A methionine on one of the target's helices lay at the heart of the binding site, flanked by isoleucines and near a set of strands bearing further hydrophobic side chains. The target was a Roadblock/LAMTOR2 domain-containing protein from Rotaria sp. Silwood1, possibly a single domain of it, and the binder was a 119-residue nanobody. All structures and binding outcomes described here were computed, not measured.

Target sequence: MLKPKALSEVLAQVTNGGIQSTVLLTRDGALLAYSGFEAKDAKIIAAMASSIFAAHQRVRQTPGSALPHSIVGSGDLNMILLDAEEGKMAIASVATQLVCMVAKTNVQLGMLKAKMDALSSYLQEPLRQVSQSNN

Starting nanobody: QVQLVESGGGLVQAGGSLRLSCTASGRTDSIRAMAWFRQAPGKEREFLATVLYSLGMKYYMDSVKGRFTISRDKGKNTVYLQMDSLKPEDTAVYYCTAVDEDDDDEMYWGQGTQVTVSS

The two are predicted to dock like this:
């Protein structure tokens, strides 16, 4: 069983180099673990990220729909990348959960994607075990 | 509870502009973020823009970046969506949403306002 403190320590290891915050959340927007920003802001990011991901998950599954450049994946939705004047955000699915990274404007989208992919790969098995234990 | 009321929708010609407003009422002091979504007929709901209050951060989907601007009037508990260079593809019902610090599982939604862009 992966404990909340251990999850936060893993997130902290990637919350550097312009990554301002990393948040682990349920698909319903509940905060599971976070690093970077304070809990109050992490909870808001989690709620917003889950809503954004859910909306675009259904678009990905609509036959004949064109995908925006910010949508990554050819099957089930895997990752959303948002690029804004004030920063960047990545939202990705890992097992049955979501991970969100918030980055400064000077972080390249390719680097943000690479960091998310690395974190997702590391978290895949631990989060699969948590999903099984919630039964 | 938070109640959200959108306004400013209507009919506009392609290339035109509209400004949508969303005013929050009720327990508004606990709102921490607001966003705009839209839904065109027969399509799924789409995220457009958000403003995160304490961080001051704004994020946009690529499809509207550079054309749409989200802004906030803190004194009026109101957020705006300025929509410029409108296209027929922007025709949809536009929804305002809010995230309250006391309700992690659910966003509040307004009733929506219709925007129709004619060619």
């Amino acid at each position: 069983m992966l404990k909340p403190k251990a999850l936060s320590e893993v997130l902290a290891q990637v919350t550097n180099g312009g990554i301002q915050s990393t948040v682990l959340l349920t698909r319903d927007g509940a905060l599971l673990a976070y690093s970077g920003f304070e809990a109050k802001d992490a909870k808001i990011i989690a709620a917003m990220a889950s809503s954004i991901f859910a909306a675009h998950q259904r678009v990905r599954q609509t036959p004949g729909s064109a995908l925006p450049h910010s949508i990554v994946g050819s099957g089930d939705l895997n990752m959303i990348l948002l690029d804004a004047e004030e920063g960047k955000m990545a939202i990705a699915s890992v097992a049955t959960q979501l991970v969100c990274m918030v980055a400064k404007t000077n972080v390249q989208l390719g680097m943000l994607k690479a960091k998310m992919d690395a974190l997702s790969s590391y978290l895949q098995e631990p989060l699969r075990q948590v999903s099984q234990s919630n039964n | 509870q938070v109640q959200l009321v959108e306004s400013g929708g209507g009919l506009v010609q392609a290339g035109g502009s509209l400004r949508l407003s969303c005013t929050a009422s009720g327990r508004t002091d606990s709102i921490r973020a607001m966003a705009w979504f839209r839904q065109a007929p027969g399509k799924e709901r789409e995220f457009l823009a958000t403003v995160l209050y304490s961080l001051g951060m704004k994020y946009y989907m690529d499809s509207v970046k550079g054309r749409f601007t989200i802004s906030r009037d803190k004194g009026k508990n109101t957020v705006y969506l300025q929509m410029d260079s409108l296209k027929p593809e922007d025709t949809a019902v536009y929804y305002c949403t809010a995230v309250d610090e006391d309700d992690d599982d659910e966003m509040y939604w307004g009733q929506g306002t219709q925007v129709t862009v004619s060619s």

Residues were numbered sequentially along each chain, not by an antibody scheme. In the starting model, the binder's Ala35, Thr50 and Met107 surrounded that methionine, Met48, while CDR2 reached the target's strands and loops. Each trial introduced one binder mutation into the running best and was compared with it.

## Trial 1: K58T

K58T, in CDR2, left predicted binding about the same. Lys58 had rested against the target's loop residue Glu86, with a backbone hydrogen bond between them. Threonine also hydrogen-bonded to Glu86, and the binder's Asp104 gained contact with the target's Lys43. The starting design was retained.

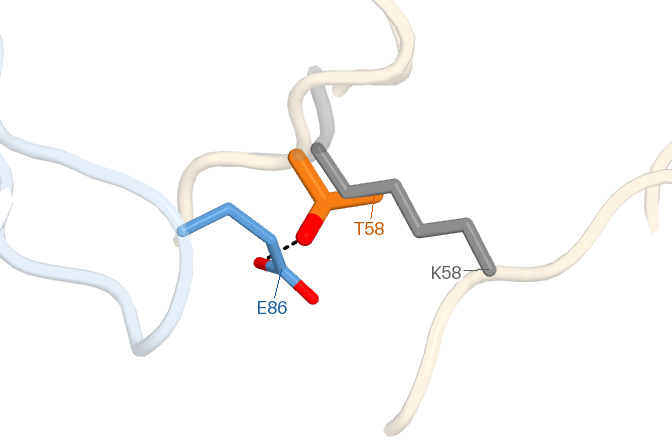
K58T beside the target's Glu86, with the old side chain in gray, the new one in orange and target residues in blue. These views use one predicted model apiece and draw its polar contacts as dashes; the text follows the consensus of the predictions, so the two can differ.

## Trial 2: L52S

With L52S in CDR2, the nanobody was predicted to bind far more weakly. Leu52 had only grazed the target's Ile45, yet the serine variant could not be placed reliably on the target. A small polar side chain probably suited this hydrophobic helix face poorly.

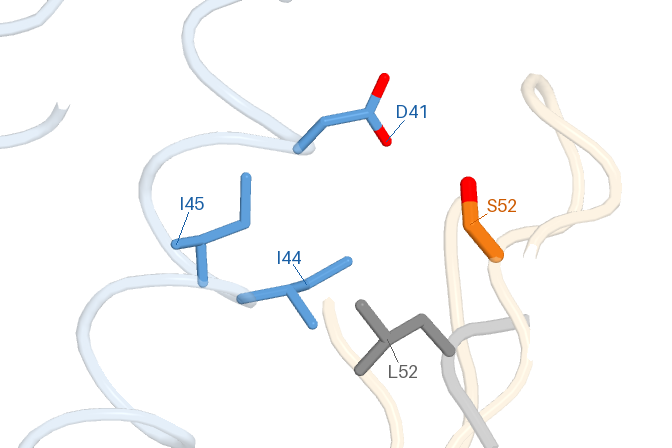
L52S near the target's Asp41, Ile44 and Ile45.

## Trial 3: M57I

The CDR2 mutation M57I came out behind in the prediction. Met57 had lain against the target's Phe37 and Val102, whereas isoleucine contacted Glu86 instead. The shorter, branched side chain apparently could not reach the same hydrophobic surface.

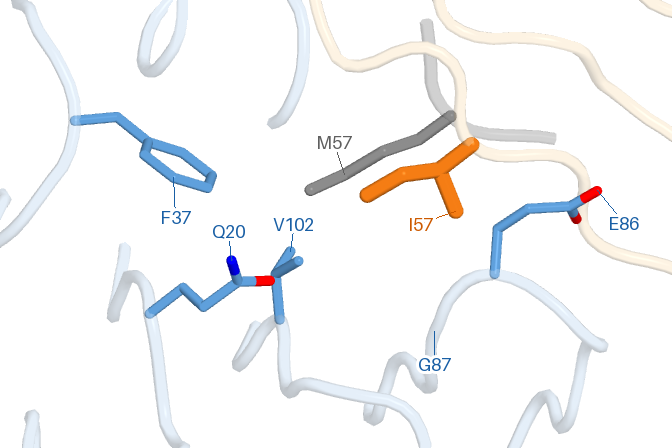
M57I with the target's Gln20, Phe37, Glu86, Gly87 and Val102.

## Trial 4: M57L

M57L underperformed in silico. Leucine likewise gave up the target's Phe37 and Val102 for Glu86. Hydrophobicity alone therefore seemed insufficient here, and methionine's length and flexibility probably mattered.

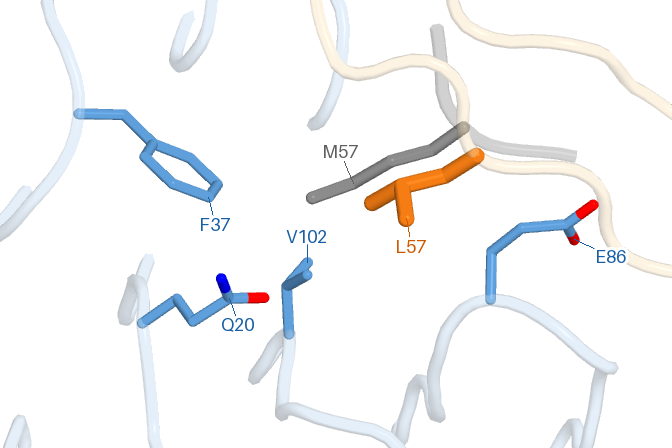
M57L with the target's Gln20, Phe37, Glu86 and Val102.

## Trial 5: T50E

T50E, in CDR2, was far inferior by the score. Thr50 had sat against the target's Met48, and glutamate left no dependable model of the complex. Burying a longer, charged side chain beside the methionine was probably costly.

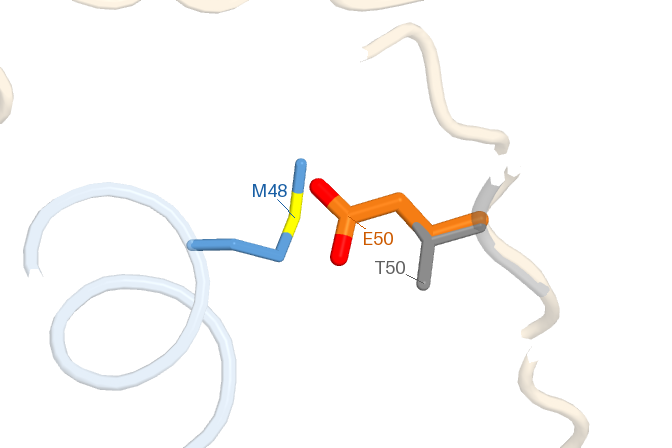
T50E laid onto the earlier design's pose, beside the target's Met48.

## Trial 6: A33F

The A33F variant, altered in CDR1, fell far behind in the prediction. Ala33 had made only marginal contact with the target's Ile44 and Met48. With phenylalanine the binding mode became uncertain, suggesting that there was no room for a ring.

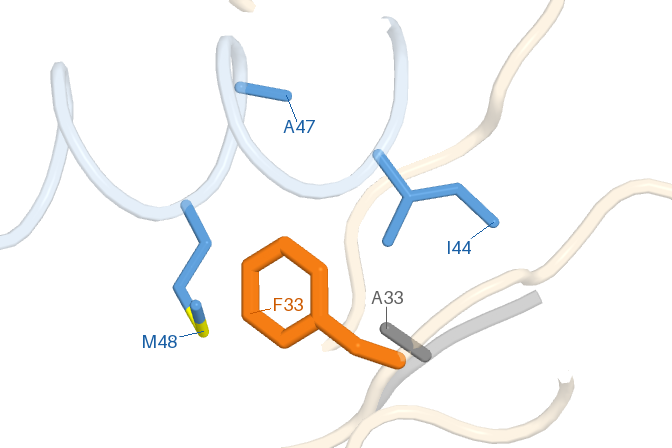
A33F near the target's Ile44, Ala47 and Met48.

## Trial 7: K58R

K58R was predicted to bind more tightly and became the running best. Arginine preserved the lysine's packing and backbone hydrogen bond with the target's Glu86 and added a salt bridge to it, which neither lysine nor threonine had made. That charge pairing plausibly explained the gain. Elsewhere, the binder's Asp62 met the target's His69, while its Lys65 lost a hydrogen bond to the backbone of the target's Asp83.

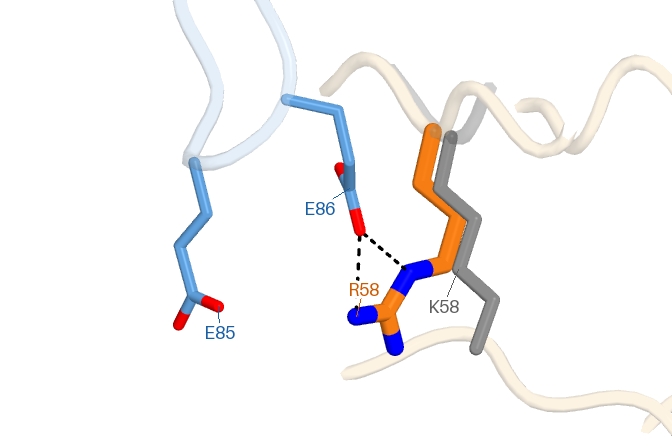
K58R beside the target's Glu85 and Glu86.

## Trial 8: L52F

L52F outperformed the running best in silico and was carried forward with K58R. In the preceding model, Leu52 had merely brushed the target's Ile45, Met48 and Met89. Phenylalanine packed against all of these and Ile44. Its broad ring appeared to fill a hydrophobic space between helix and strand that leucine had left partly empty.

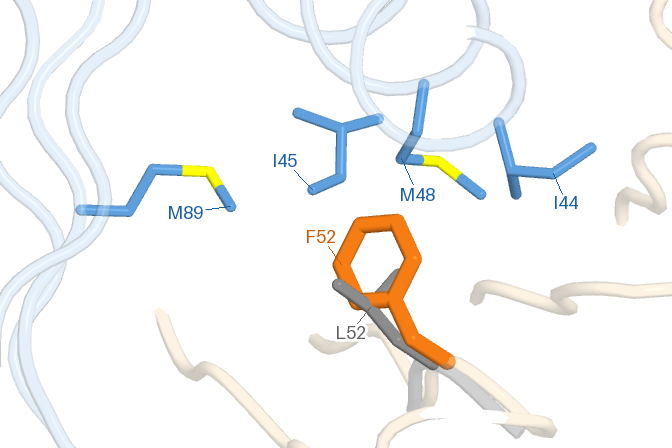
L52F among the target's Ile44, Ile45, Met48 and Met89.

## Trial 9: Y59R

Y59R, in CDR2, came out ahead in the prediction and joined K58R+L52F in the running best. Tyr59 had lain on the target's strand residues Leu82, Lys88 and Met89. Arginine kept these contacts, added Gly87 and hydrogen-bonded to the Lys88 backbone, so its long stem and polar tip both seemed useful.

The binder's Met57 also gained the target's Ile45 and Met89, and its Tyr60 formed a backbone-to-backbone hydrogen bond with the target's Asp83. Binder Asp62 lost a hydrogen bond to the backbone of target His69.

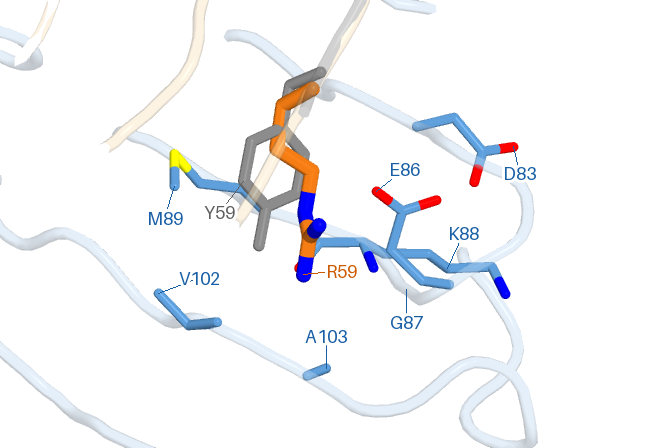
Y59R with the target's Asp83, Glu86, Gly87, Lys88, Met89, Val102 and Ala103.

## Trial 10: L55F

For L55F, in CDR2, the computed binding was much weaker. Phenylalanine retained leucine's contacts with the target's Phe37 and Asp41 and added Ile45. However, the binder's Met57 lost Ile45 and Met89, and the backbone bond between binder Tyr60 and target Asp83 disappeared. The ring may have displaced its neighbors from better positions.

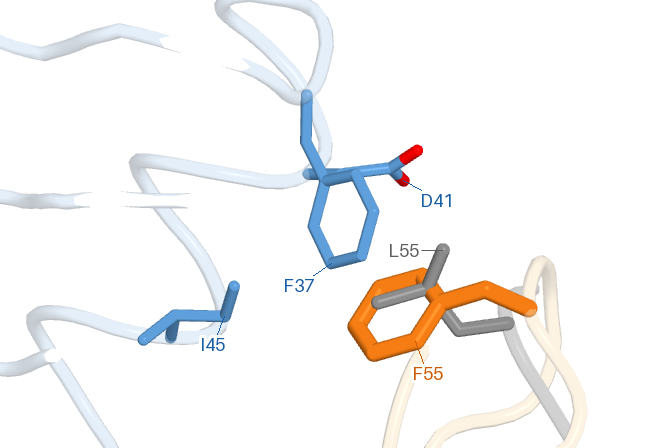
L55F with the target's Phe37, Asp41 and Ile45.

## Trial 11: M107L

M107L, in CDR3, made no clear difference in silico and was not adopted. Leucine covered the target's Met48 and Ser51 as methionine had, suggesting that either medium-sized hydrophobic side chain suited this part of the helix.

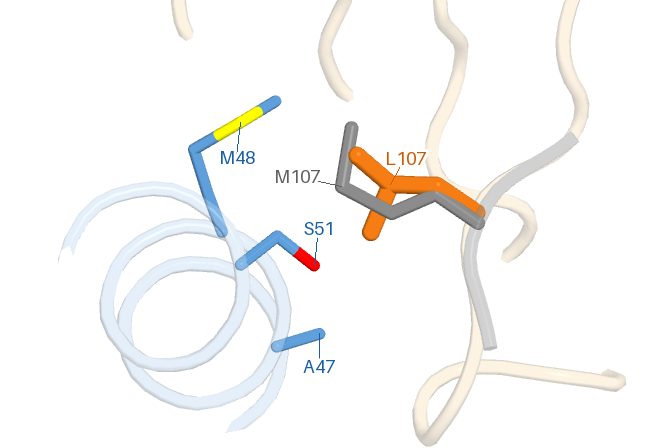
M107L beside the target's Ala47, Met48 and Ser51.

## Trial 12: M57R

M57R proved far inferior by the score. Met57 had contacted the target's Ile45, Met89 and Val102, but arginine only skimmed Glu86. The binder's Arg59 lost its packing and hydrogen bond with target Lys88, and binder Phe37 lost target Ile52, although binder Leu55 picked up Ile45. Arginine had the length for this hydrophobic recess, but its charge probably kept it out.

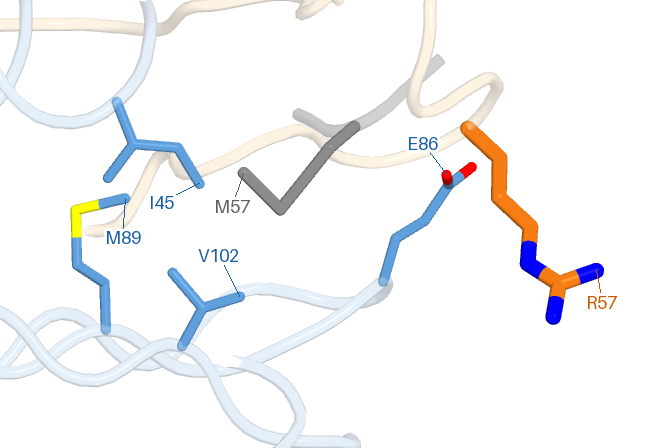
M57R with the target's Ile45, Glu86, Met89 and Val102.

## Trial 13: F52V

F52V was predicted to bind much more weakly. Valine scarcely reached the target's Ile44 and Ile45 and lost the ring's contacts with Met48 and Met89, presumably because it was too small. The binder's Tyr60 also lost its backbone bond to target Asp83, though binder Arg58 gained packing against Glu86.

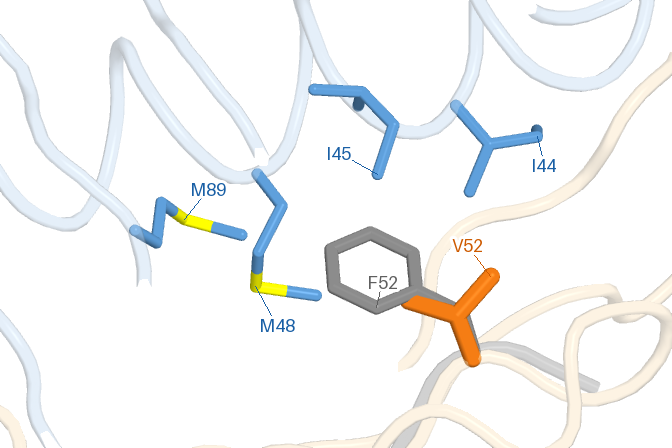
F52V among the target's Ile44, Ile45, Met48 and Met89.

## Trial 14: M34V

The CDR1 mutation M34V came out level in the prediction, and the running best stood. Both side chains lay at the very edge of contact with the target's Met48. The binder's Thr50 lost its contact with Met48, without evident cost.

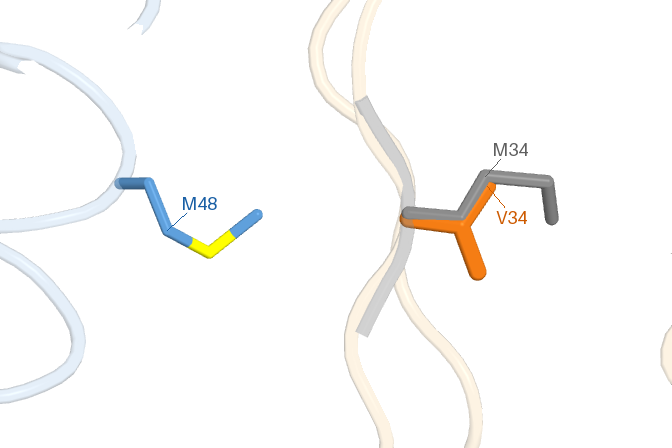
M34V near the target's Met48.

## Trial 15: A33V

A33V underperformed by a wide margin in silico. Valine, replacing an alanine that lightly touched the target's Ile44 and Met48, yielded no trustworthy placement of the nanobody. Together with A33F, this suggested that even modest extra bulk did not fit.

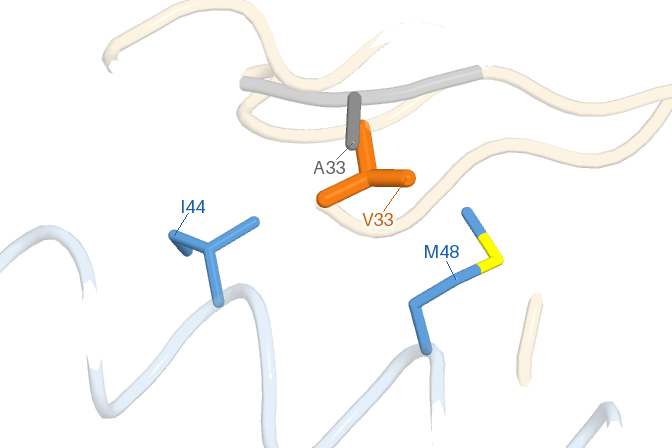
A33V laid onto the earlier design's pose, near the target's Ile44 and Met48.

## Trial 16: S54W

S54W, in CDR2, came out far behind in the prediction. Ser54 had hydrogen-bonded to the target's Asp41, and the tryptophan variant had no well-defined binding mode. Loss of the hydroxyl, crowding against the helix, or both may have been responsible.

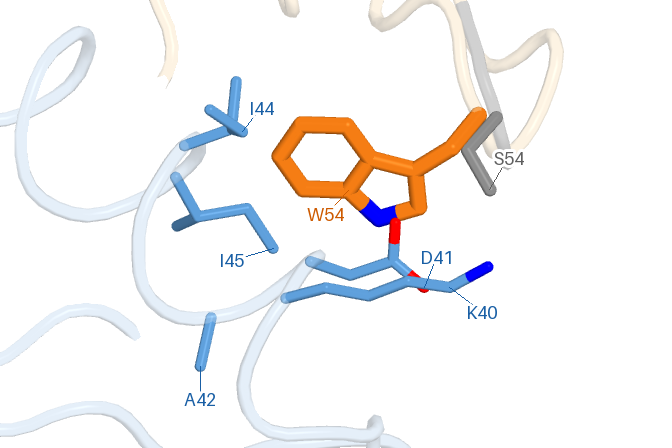
S54W laid onto the earlier design's pose, with the target's Lys40, Asp41, Ala42, Ile44 and Ile45.

## Trial 17: A35F

With A35F in CDR1, predicted binding weakened sharply. Ala35 had sat directly against the target's Met48, and the variant could not be positioned with confidence. The ring probably competed for space that the methionine occupied.

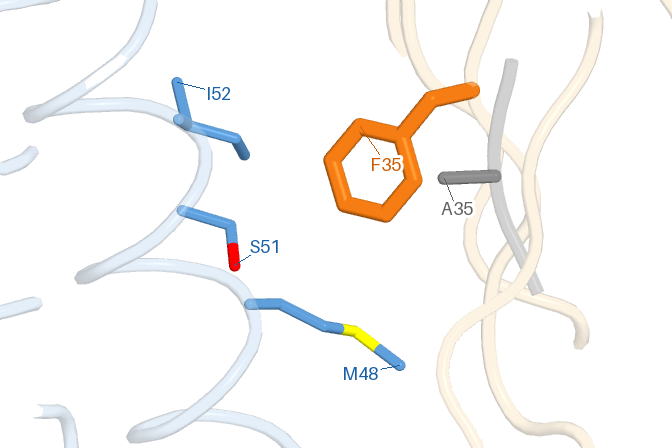
A35F near the target's Met48, Ser51 and Ile52.

## Trial 18: F52M

F52M was markedly inferior by the score. Methionine kept the target's Met48 but lost Ile44, Ile45 and Met89, and the binder's Phe37 lost the target's Ile52. A slender, flexible side chain apparently could not cover the surface that the ring had spanned.

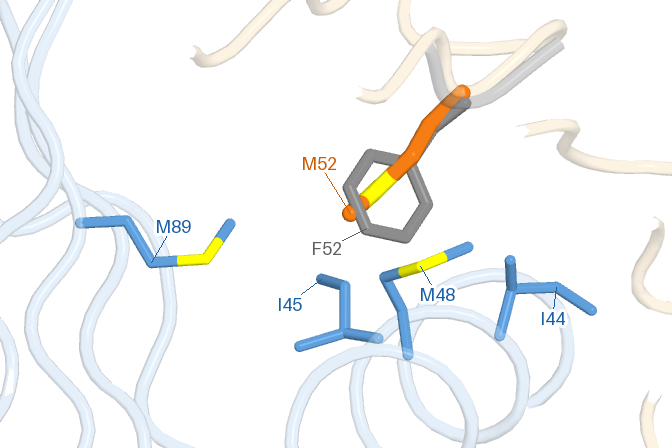
F52M among the target's Ile44, Ile45, Met48 and Met89.

## Final design and target preferences

The best design overall carried L52F+K58R+Y59R. It was predicted to bind far more tightly than the starting nanobody, and its interface was modelled with confidence.

Final nanobody: QVQLVESGGGLVQAGGSLRLSCTASGRTDSIRAMAWFRQAPGKEREFLATVFYSLGMRRYMDSVKGRFTISRDKGKNTVYLQMDSLKPEDTAVYYCTAVDEDDDDEMYWGQGTQVTVSS

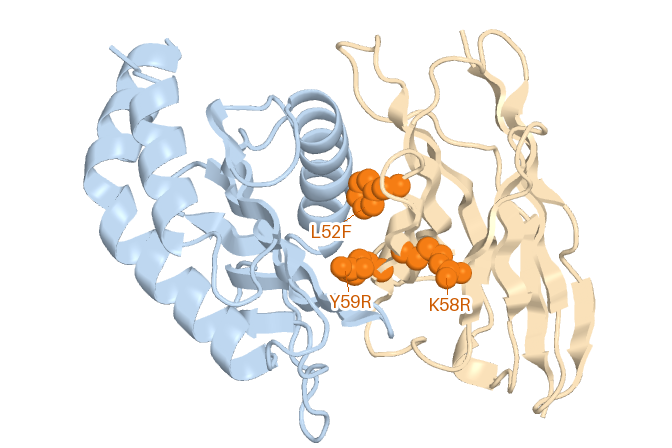
The whole final complex, with the target in pale blue, the binder in pale orange and side chains that differ from the start as orange spheres.

The predictions favored close hydrophobic packing around the target's Ile44, Ile45, Met48 and Met89. At binder position 52, phenylalanine served best among the residues tried. Position 57 favored the long, unbranched, nonpolar methionine, which reached the target's Ile45, Met89 and Val102. Alanine was preferred at 33 and 35, and threonine over glutamate at 50, while position 107 accepted methionine or leucine.

Along the target's strands and loops, the predictions favored arginine at binder position 58, pairing with Glu86, and at 59, bonding to the Lys88 backbone. Near target Asp41, they favored a hydrogen-bonding serine at 54 and leucine at 55. Framework residues, left unmutated, completed the modelled interface: binder Phe37 and Phe47 covered target Ile52, Met61 lay on target Ile71, Ile80 and Leu82, and Tyr60 and Lys65 engaged target Asp83.

The predictions disfavored added bulk at binder positions 33, 35, 54 and 55, charge at 50 and 57, branched side chains at 57, and smaller or non-aromatic side chains at 52.